# Substitutions in an antibody Fv against a bacterial antibiotic biosynthesis monooxygenase

An aspartate stood at the end of a loop in the target, a bacterial antibiotic biosynthesis monooxygenase, offering a negative charge beside a stretch of hydrophobic helix and strand residues. All structures and outcomes here were computed, not measured.

Target sequence: MTFWSMLTTKVDADAAASTIDVFVKRRCIEESAETIPGFRHGQLLQSTEDPGVLCVLCSWDDKASYQQWLDSPLRAAQFPDLQGINASDLVTGMFETVHDVAKP

Starting Fv: VH: QVQLQQPGAELVKPGASVKMSCKASGYTFTRDRVTWVKQRPGQGLEWIGDILTDINFRNYNEKFKSKATLTVDTSSSTAYMQLRSLTSEDSAVYYCARRGRGLFSFTHPKVYWGQGTSVTVSS VL: DIVLTQSPVSLAVSLGQRATISCRASESLLSNSYNRLYWYQQKPGQAPKLLIYRASNLESGIPARFSGSGSRTDFTLTIHPVEADDVATYYCQQSVNNPKTFGGGTKLEIK

Backbone model:
Amino acid sequence: MTFWSMLTTKVDADAAASTIDVFVKRRCIEESAETIPGFRHGQLLQSTEDPGVLCVLCSWDDKASYQQWLDSPLRAAQFPDLQGINASDLVTGMFETVHDVAKP
Amino acid sequence: QVQLQQPGAELVKPGASVKMSCKASGYTFTRDRVTWVKQRPGQGLEWIGDILTDINFRNYNEKFKSKATLTVDTSSSTAYMQLRSLTSEDSAVYYCARRGRGLFSFTHPKVYWGQGTSVTVSS
Amino acid sequence: DIVLTQSPVSLAVSLGQRATISCRASESLLSNSYNRLYWYQQKPGQAPKLLIYRASNLESGIPARFSGSGSRTDFTLTIHPVEADDVATYYCQQSVNNPKTFGGGTKLEIK
Repeated sequence: MTFWSMLTTKVDADAAASTIDVFVKRRCIEESAETIPGFRHGQLLQSTEDPGVLCVLCSWDDKASYQQWLDSPLRAAQFPDLQGINASDLVTGMFETVHDVAKP
Repeated sequence: QVQLQQPGAELVKPGASVKMSCKASGYTFTRDRVTWVKQRPGQGLEWIGDILTDINFRNYNEKFKSKATLTVDTSSSTAYMQLRSLTSEDSAVYYCARRGRGLFSFTHPKVYWGQGTSVTVSS
Repeated sequence: DIVLTQSPVSLAVSLGQRATISCRASESLLSNSYNRLYWYQQKPGQAPKLLIYRASNLESGIPARFSGSGSRTDFTLTIHPVEADDVATYYCQQSVNNPKTFGGGTKLEIK
């Protein structure tokens, strides 16, 4: 079953563009894709209703694959470059796919 | 009733390391922020850093980045702080505080405090 | 680093009267529509206890005689009426930027 991780934060709307730029240039999602065999897909999403709301949504082969990323020294090395993200503003979620429909 | 358990006292030698715990009882924290604070005798409060227990996201005060290491064992609801290369300047009470985090909300859950661990560094 | 300056350093207040404690920040604490300023009470030999979060919100279980006000850089903790149980040191704390920082403390005594 596909496992999903969701990390959502809120920044001031006028800081959203710079936050996105830092995250993309740091290659945060790309590093997980390159290093974790069980990584499947990842997106950085911006809310259309509140541009300060940003979400990293990733899918993995299983929870253990995501745990490998959480425990990775490479992930930990990203944190100094992401200090603009306040830990108190992070909302997290973990999900399993229970029904899957793809357009043929 | 939620309680945070910390060891009461640690007596350590200069140059050594100490690893102290912050264990929740009466509630299992699976998604929380654990904050560590230093207070030297008769002094104010100083933020060491925090850790998000579900995603291992760690932030350190630059002053403590080479001194402290924050970890968590989610299966036992226990957070840890290790202090290394201890000097007399590290003699202090160290508090942990824990706050649960919402699944889909930026709410403000109640903050719980441990009683503190008194670290004494002496030869 | 955001510097928080508390005043006074200490004060003595008669039972039943008003105590007013100031916290001034070196830069605005308004972030994501919240003033990220917190007030703590610490009695001797005890852990800090959260009183007020986000400048003006009373923490669960804290008596209504505690209140917070202010915005951006200037914040006030008010205790009215002062009771004997309020003898403690009070700290403000910001959570806008890392490192999170505390004020130097204000010691409240009964005169």

Numbering is sequential along each chain. Binder residues carry HC (heavy chain) or LC (light chain), and unprefixed residues are the target's.

## Round 1

HC I55L + F104Y changed two hydrophobic contacts. HC I55 had rested against L7, L70, L90 and T92, its backbone bonded to R75, while HC F104 lay on M6 and F95. Compared with the starting design, the pair was predicted to reduce affinity. No reliable placement emerged, so contacts could not explain the loss.

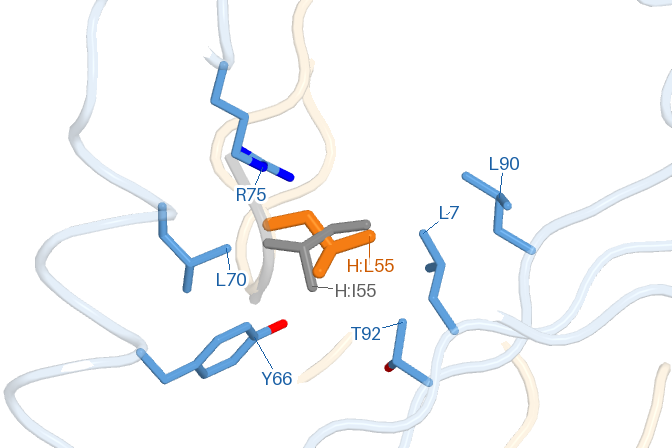
HC I55L near L7, L70 and T92, with the old side chain gray, the new one orange and target residues blue. Dashes in these pictures mark polar contacts in a single prediction; the discussion ignores those that don't recur across predictions.

## Round 2

In HC R33E + N56Y, the arginine had leaned on A87 and the asparagine had only grazed L70, D71, R75 and F79. Following these substitutions, the modelled complex was far more stable, and this became the working design. HC E33 hydrogen-bonded to S88, while HC Y56 bonded to Q67 and covered L70. The ring probably reached helix surface that asparagine could not, though either substitution may have driven the gain.

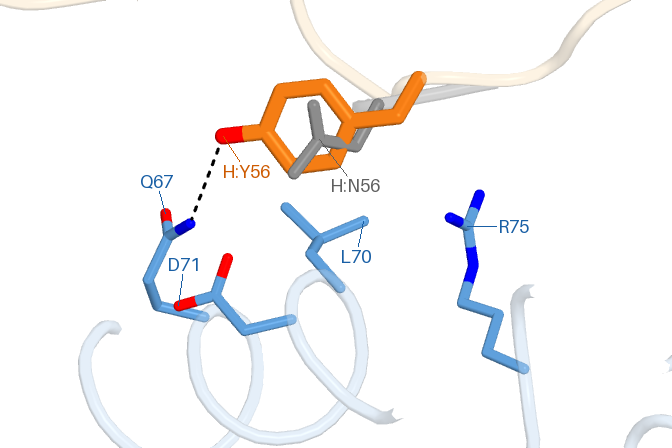
HC N56Y beside Q67, L70, D71 and R75.

## Round 3

HC I55V + LC N98G shortened the isoleucine on L7, L70 and T92 and removed a side chain that skimmed Q83, I85 and N86. The predicted verdict on binding was much worse. Valine kept T92 and the R75 backbone bond but lost both leucines, suggesting it was too short. The glycine made no lasting contact.

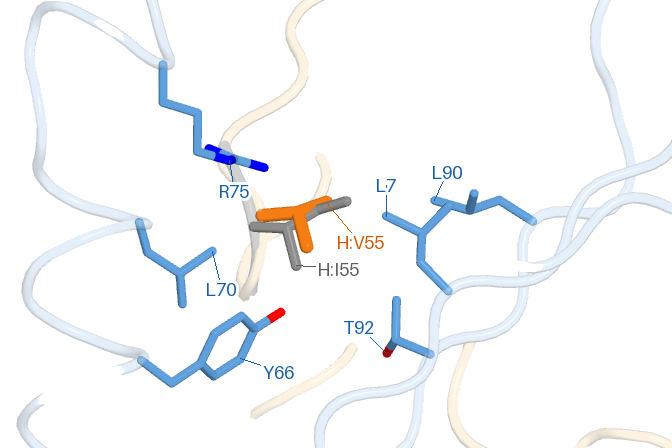
HC I55V among L7, L70, R75 and T92.

## Round 4

HC E33G + D50N + R58L replaced the partner of S88, an aspartate brushing A87 and S88, and an arginine whose backbone bonded to Q83. Binding was expected to fall steeply relative to the working design. HC L58 kept its bond and HC N50 stayed marginal, but glycine gave up S88, a plausible cause. HC N59 and HC Y60 also lost bonds to the target loop.

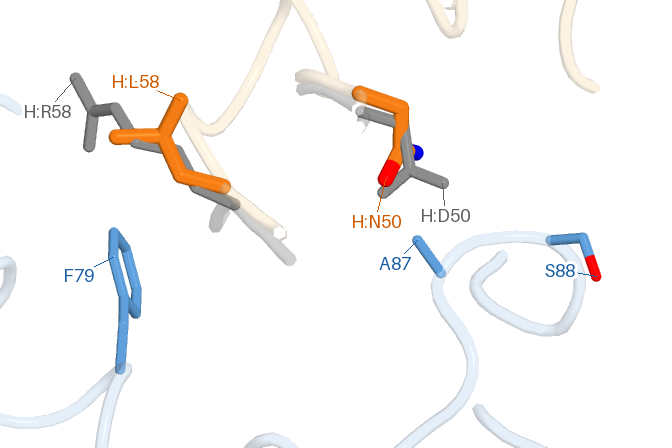
HC R58L and HC D50N with F79, A87 and S88.

## Round 5

HC Y56L + R101N exchanged the ring on Q67 and L70 and the arginine bonded to the L90 backbone. By prediction, this left the binder holding far less tightly. Asparagine preserved the L90 bond and HC L103 gained contacts, but HC L56 scarcely reached the helix. Hydrophobicity alone seemed insufficient there.

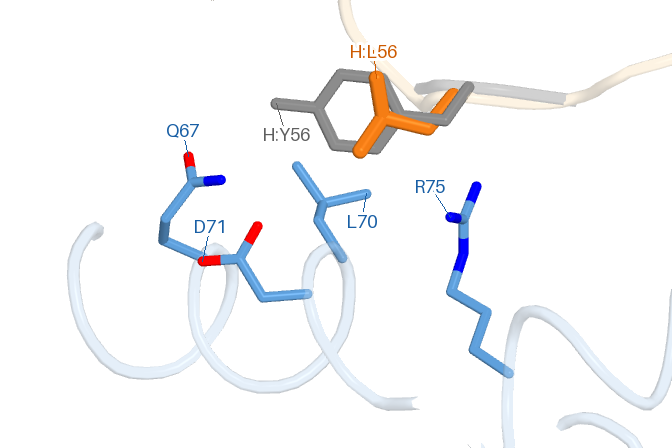
HC Y56L facing Q67, L70 and R75.

## Round 6

HC F57M + LC S31Y altered a ring nestled among F79, L82, I85, A87 and L90 and a serine bonded to D12. With both applied, computed binding was greatly reduced. Methionine retained only F79, and the tyrosine bonded to the G84 backbone instead. A flexible chain probably filled this hollow less well than a broad ring.

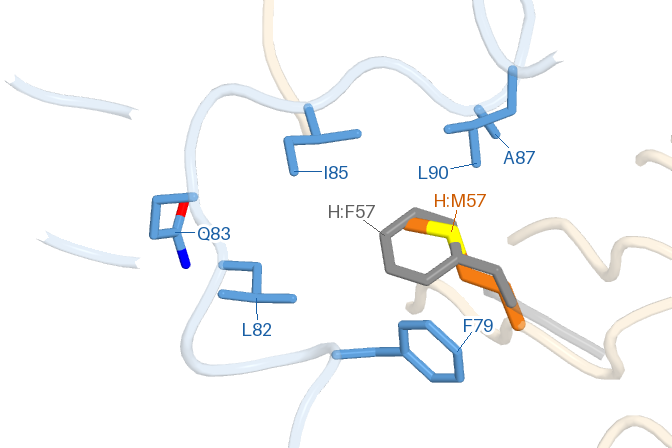
HC F57M amid F79, L82, I85, A87 and L90.

## Round 7

LC R36K + N98L changed the salt-bridge partner of D89 and the asparagine skimming Q83, I85 and N86. Compared with the working design, the pair was predicted to enhance affinity, and it was carried forward. Lysine kept the bridge and leucine settled against N86. New bonds to S88 from HC E33 and LC K100 suggested a closer fit around the loop.

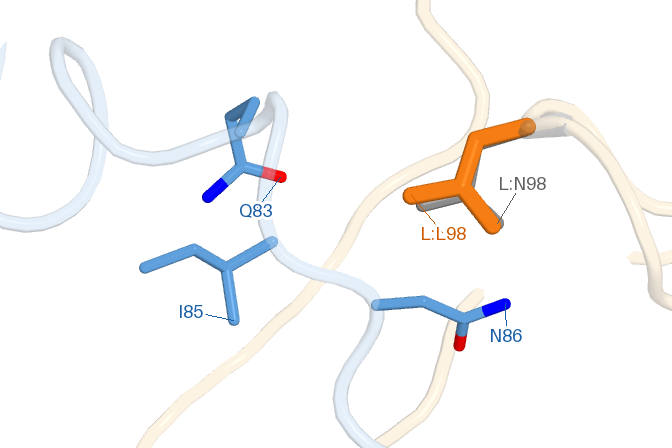
LC N98L alongside Q83, I85 and N86.

## Round 8

In HC R58T + F104L + P109G, the arginine had touched F79 and bonded to Q83 through its backbone, the phenylalanine had covered M6 and F95, and the proline had no regular partner. Following the substitutions, the modelled complex was more stable and became the working design. Threonine kept the Q83 bond, leucine kept M6 and F95, and glycine stayed clear. HC R31 gained a bond to T92, while LC L98 slipped off N86. These small shifts did not clearly explain the gain.

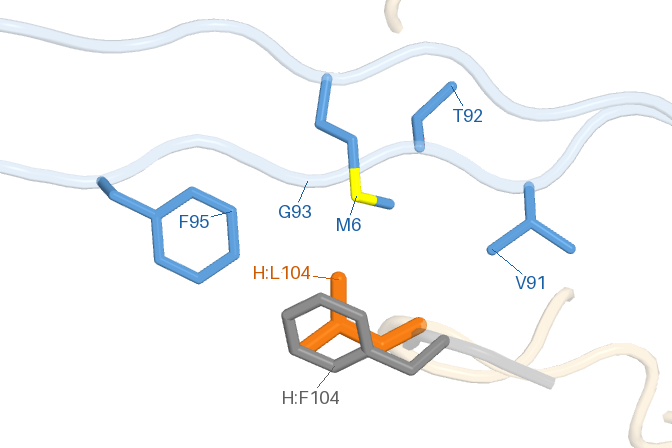
HC F104L near M6 and F95.

## Round 9

HC N59K + LC N32D + LC L98I replaced an asparagine bonded to Q83 and the I85 and A87 backbone, another resting on K10, and a leucine at the loop's edge. Predicted binding worsened sharply. Lysine merely leaned on Q83, isoleucine hardly reached it, and HC E33 lost S88. The aspartate gained hydrogen bonds but approached the like-charged D12. Losing the loop bonds probably outweighed the additions.

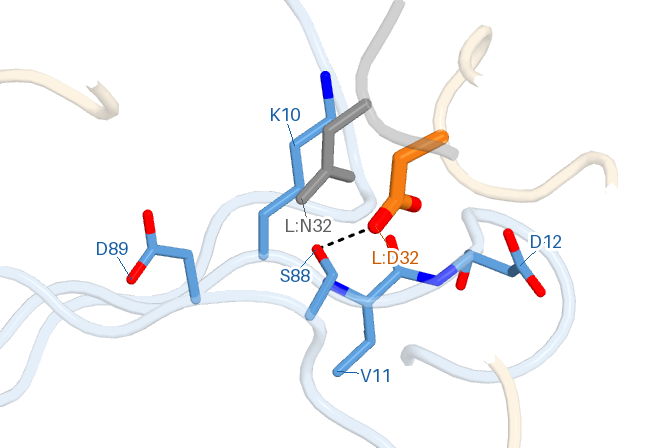
LC N32D near K10, V11, D12 and S88.

## Round 10

HC L52Q + HC Y56H + LC K36S changed the residues on A87 and L90, on Q67 and L70, and on D89, respectively. Binding was expected to drop far below that of the working design. Glutamine kept only A87, histidine barely met the helix, and serine abandoned the salt bridge. Any of these losses could have mattered.

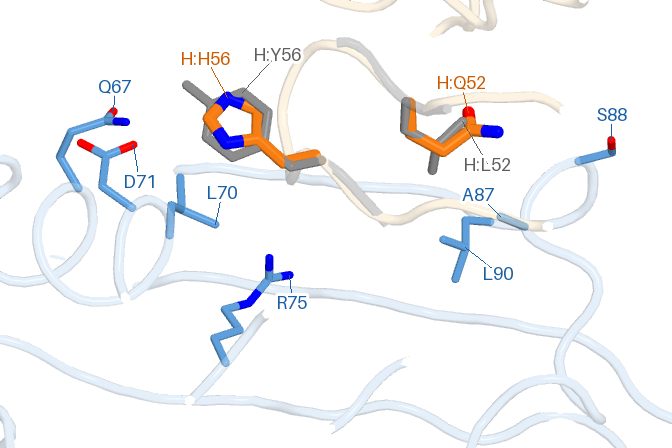
HC Y56H and HC L52Q with Q67, L70, A87 and L90.

## Round 11

HC F106Y + LC N32D + LC S95H involved a ring on D89 and V91, the asparagine on K10, and a serine whose backbone bonded to N86. The variant probably bound about as tightly, by prediction, and was not adopted. All these contacts persisted. Tolerance of LC N32D here made it a less likely culprit in round 9.

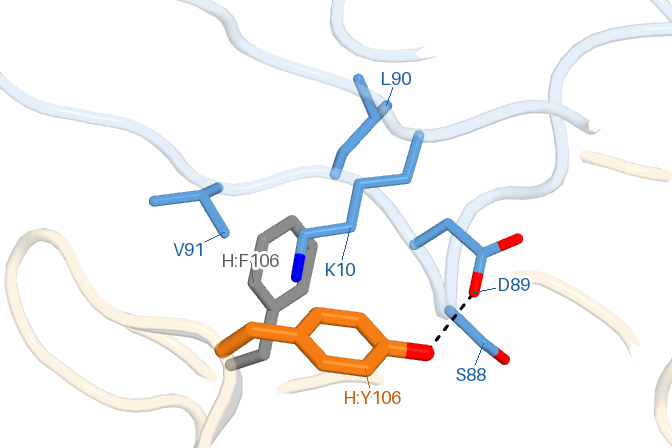
HC F106Y beside D89 and V91.

## Round 12

HC R31Y + HC L52D + LC L98N replaced an arginine bonded to T92, the leucine on A87 and L90, and the leucine at the loop's edge. With these applied, predicted binding was severely reduced. The complex had no trustworthy arrangement to inspect, although burying a charge against A87 and L90 would plausibly be costly.

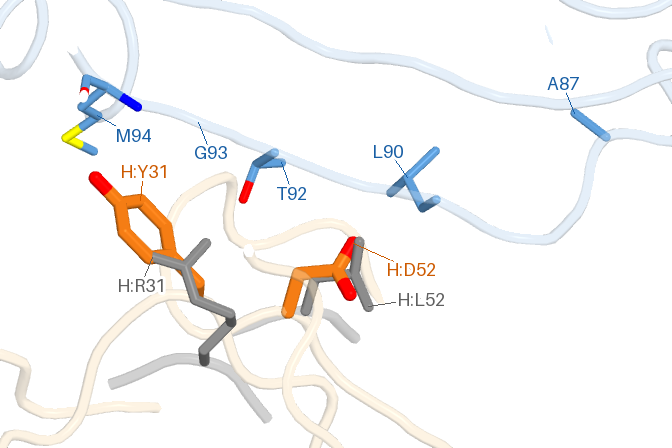
HC R31Y and HC L52D near A87, L90 and T92.

## Round 13

HC Y56F + F57Y removed the hydroxyl bonded to Q67 and added one to the ring in the F79 hollow. The pair was predicted to roughly preserve affinity, and the working design stayed. HC F56 still covered L70, while HC Y57 kept most of its packing and bonded to the L82 and I85 backbone. The rings apparently mattered more than the hydroxyls, unless the changes offset each other.

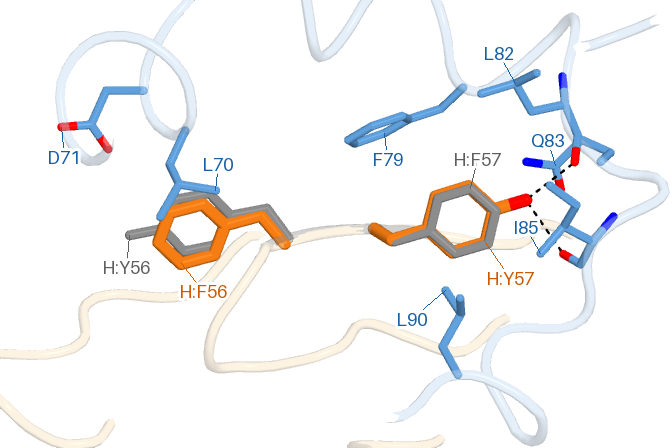
HC F57Y and HC Y56F with L70, F79, L82 and I85.

## Round 14

HC N59E + S105R + F106S changed the loop-binding asparagine, a serine grazing V91, and the ring on D89 and V91. The modelled complex was then much less stable. Glutamate kept the A87 bond but lost those to Q83 and I85, and HC T58 and HC Y60 released Q83. Arginine added nothing, and serine lost the ring's packing. Both the loop and the strand seemed less well held.

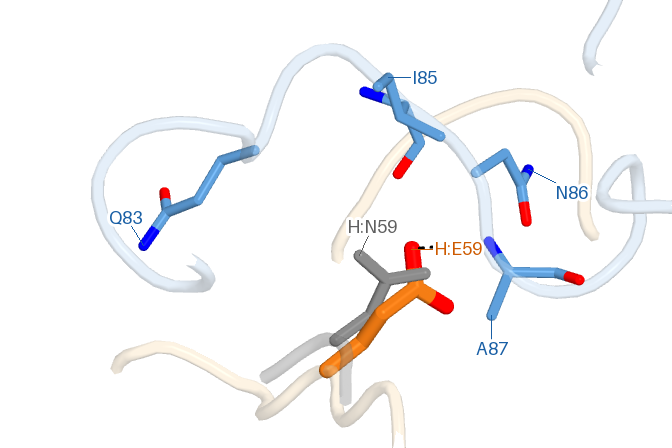
HC N59E against Q83, I85, N86 and A87.

## Round 15

HC F57Y + N59G + R101S altered the ring in the hollow, the loop-binding asparagine and the arginine bonded to L90. The computed verdict on binding was far worse. Tyrosine sat as in round 13, but glycine and serine lost touch with the target, and the neighbouring backbone bonds to Q83 vanished. The two truncations were therefore the likelier cause.

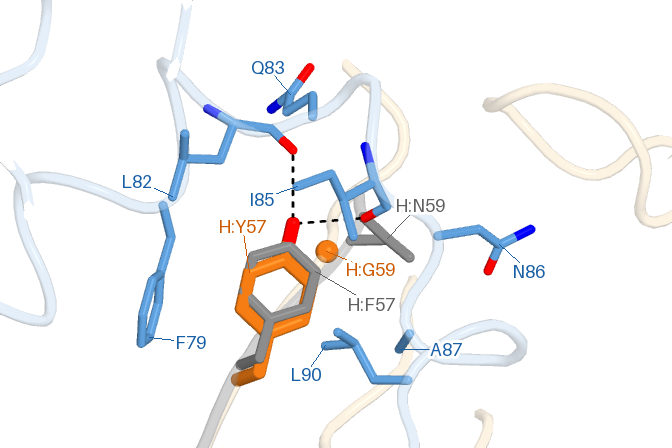
HC F57Y and HC N59G near F79, Q83, I85 and A87.

## Round 16

HC I55L + Y56N replaced both residues lying on L70, one of which also bonded to Q67. Binding was expected to decrease greatly. Leucine touched L7, L90 and T92 and kept the R75 backbone bond, while asparagine only brushed F79. Neither covered L70, which again suggested that this helix contact mattered.

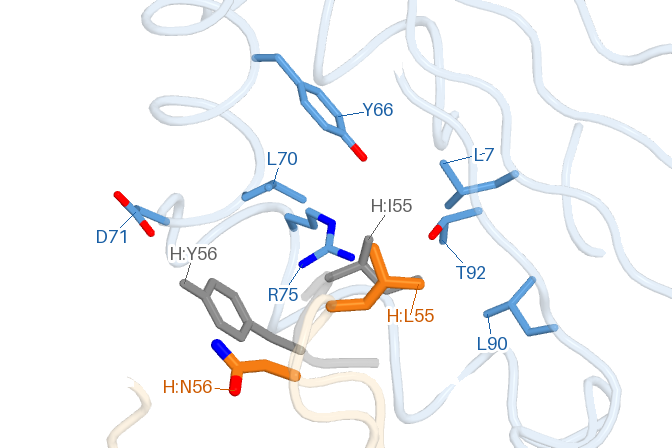
HC I55L and HC Y56N around L7, L70 and T92.

## Round 17

HC D54N + HC L103N + LC S95K changed an aspartate bonded to T92, a leucine skimming it, and the serine bonded to N86. Predicted binding was about as tight, and the variant was not kept. Each replacement reproduced its predecessor's contact, suggesting that the T92 bond needed no charge and the N86 backbone bond no particular side chain.

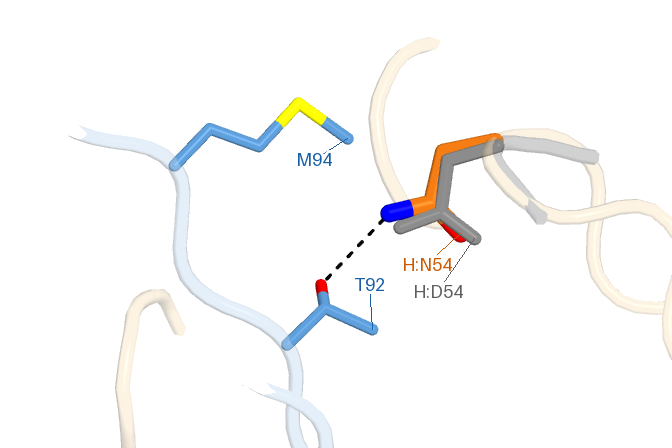
HC D54N next to T92 and M94.

## What the predictions favor

The best design came from round 8 and was predicted to bind far better than the start, with a confidently modelled interface. It carried HC R33E + N56Y + R58T + F104L + P109G and LC R36K + N98L.

Final Fv: VH: QVQLQQPGAELVKPGASVKMSCKASGYTFTRDEVTWVKQRPGQGLEWIGDILTDIYFTNYNEKFKSKATLTVDTSSSTAYMQLRSLTSEDSAVYYCARRGRGLLSFTHGKVYWGQGTSVTVSS VL: DIVLTQSPVSLAVSLGQRATISCRASESLLSNSYNKLYWYQQKPGQAPKLLIYRASNLESGIPARFSGSGSRTDFTLTIHPVEADDVATYYCQQSVNLPKTFGGGTKLEIK

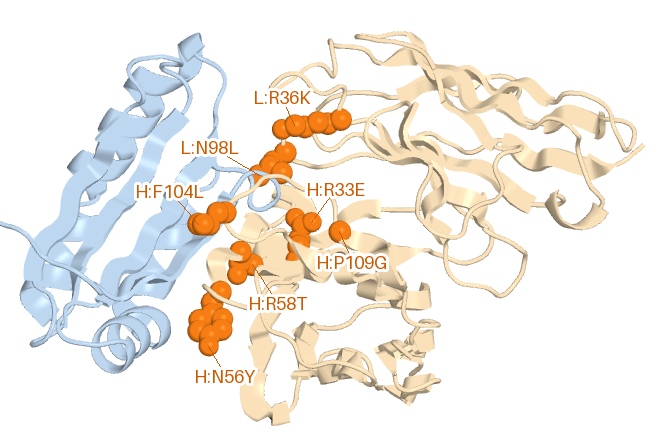
The final complex, with the target pale blue, the binder pale orange and side chains that differ from the start as orange spheres.

The predictions favored a hydrophobic core in the second HC binding loop: leucine at HC 52 on A87 and L90, isoleucine at HC 55 on L7 and L70, and phenylalanine or tyrosine at both HC 56, over L70, and HC 57, in the F79 hollow.

Around that core, they favored HC E33 for S88, HC N59 for Q83 and the loop backbone, a positive charge at LC 36 for D89, and hydrogen-bond partners for T92 and the L90 backbone. Leucine at HC 104 sufficed for M6 and F95, and an aromatic ring at HC 106 suited V91. HC 54, HC 103 and LC 95 appeared tolerant.

The changes to avoid were polar residues at HC 52, valine or leucine at HC 55, smaller or non-aromatic residues at HC 56 and HC 57, replacement of HC N59, and truncation at HC 33, HC 101, HC 106 or LC 36 to glycine or serine. Every variant combined substitutions, so these preferences remained inferences.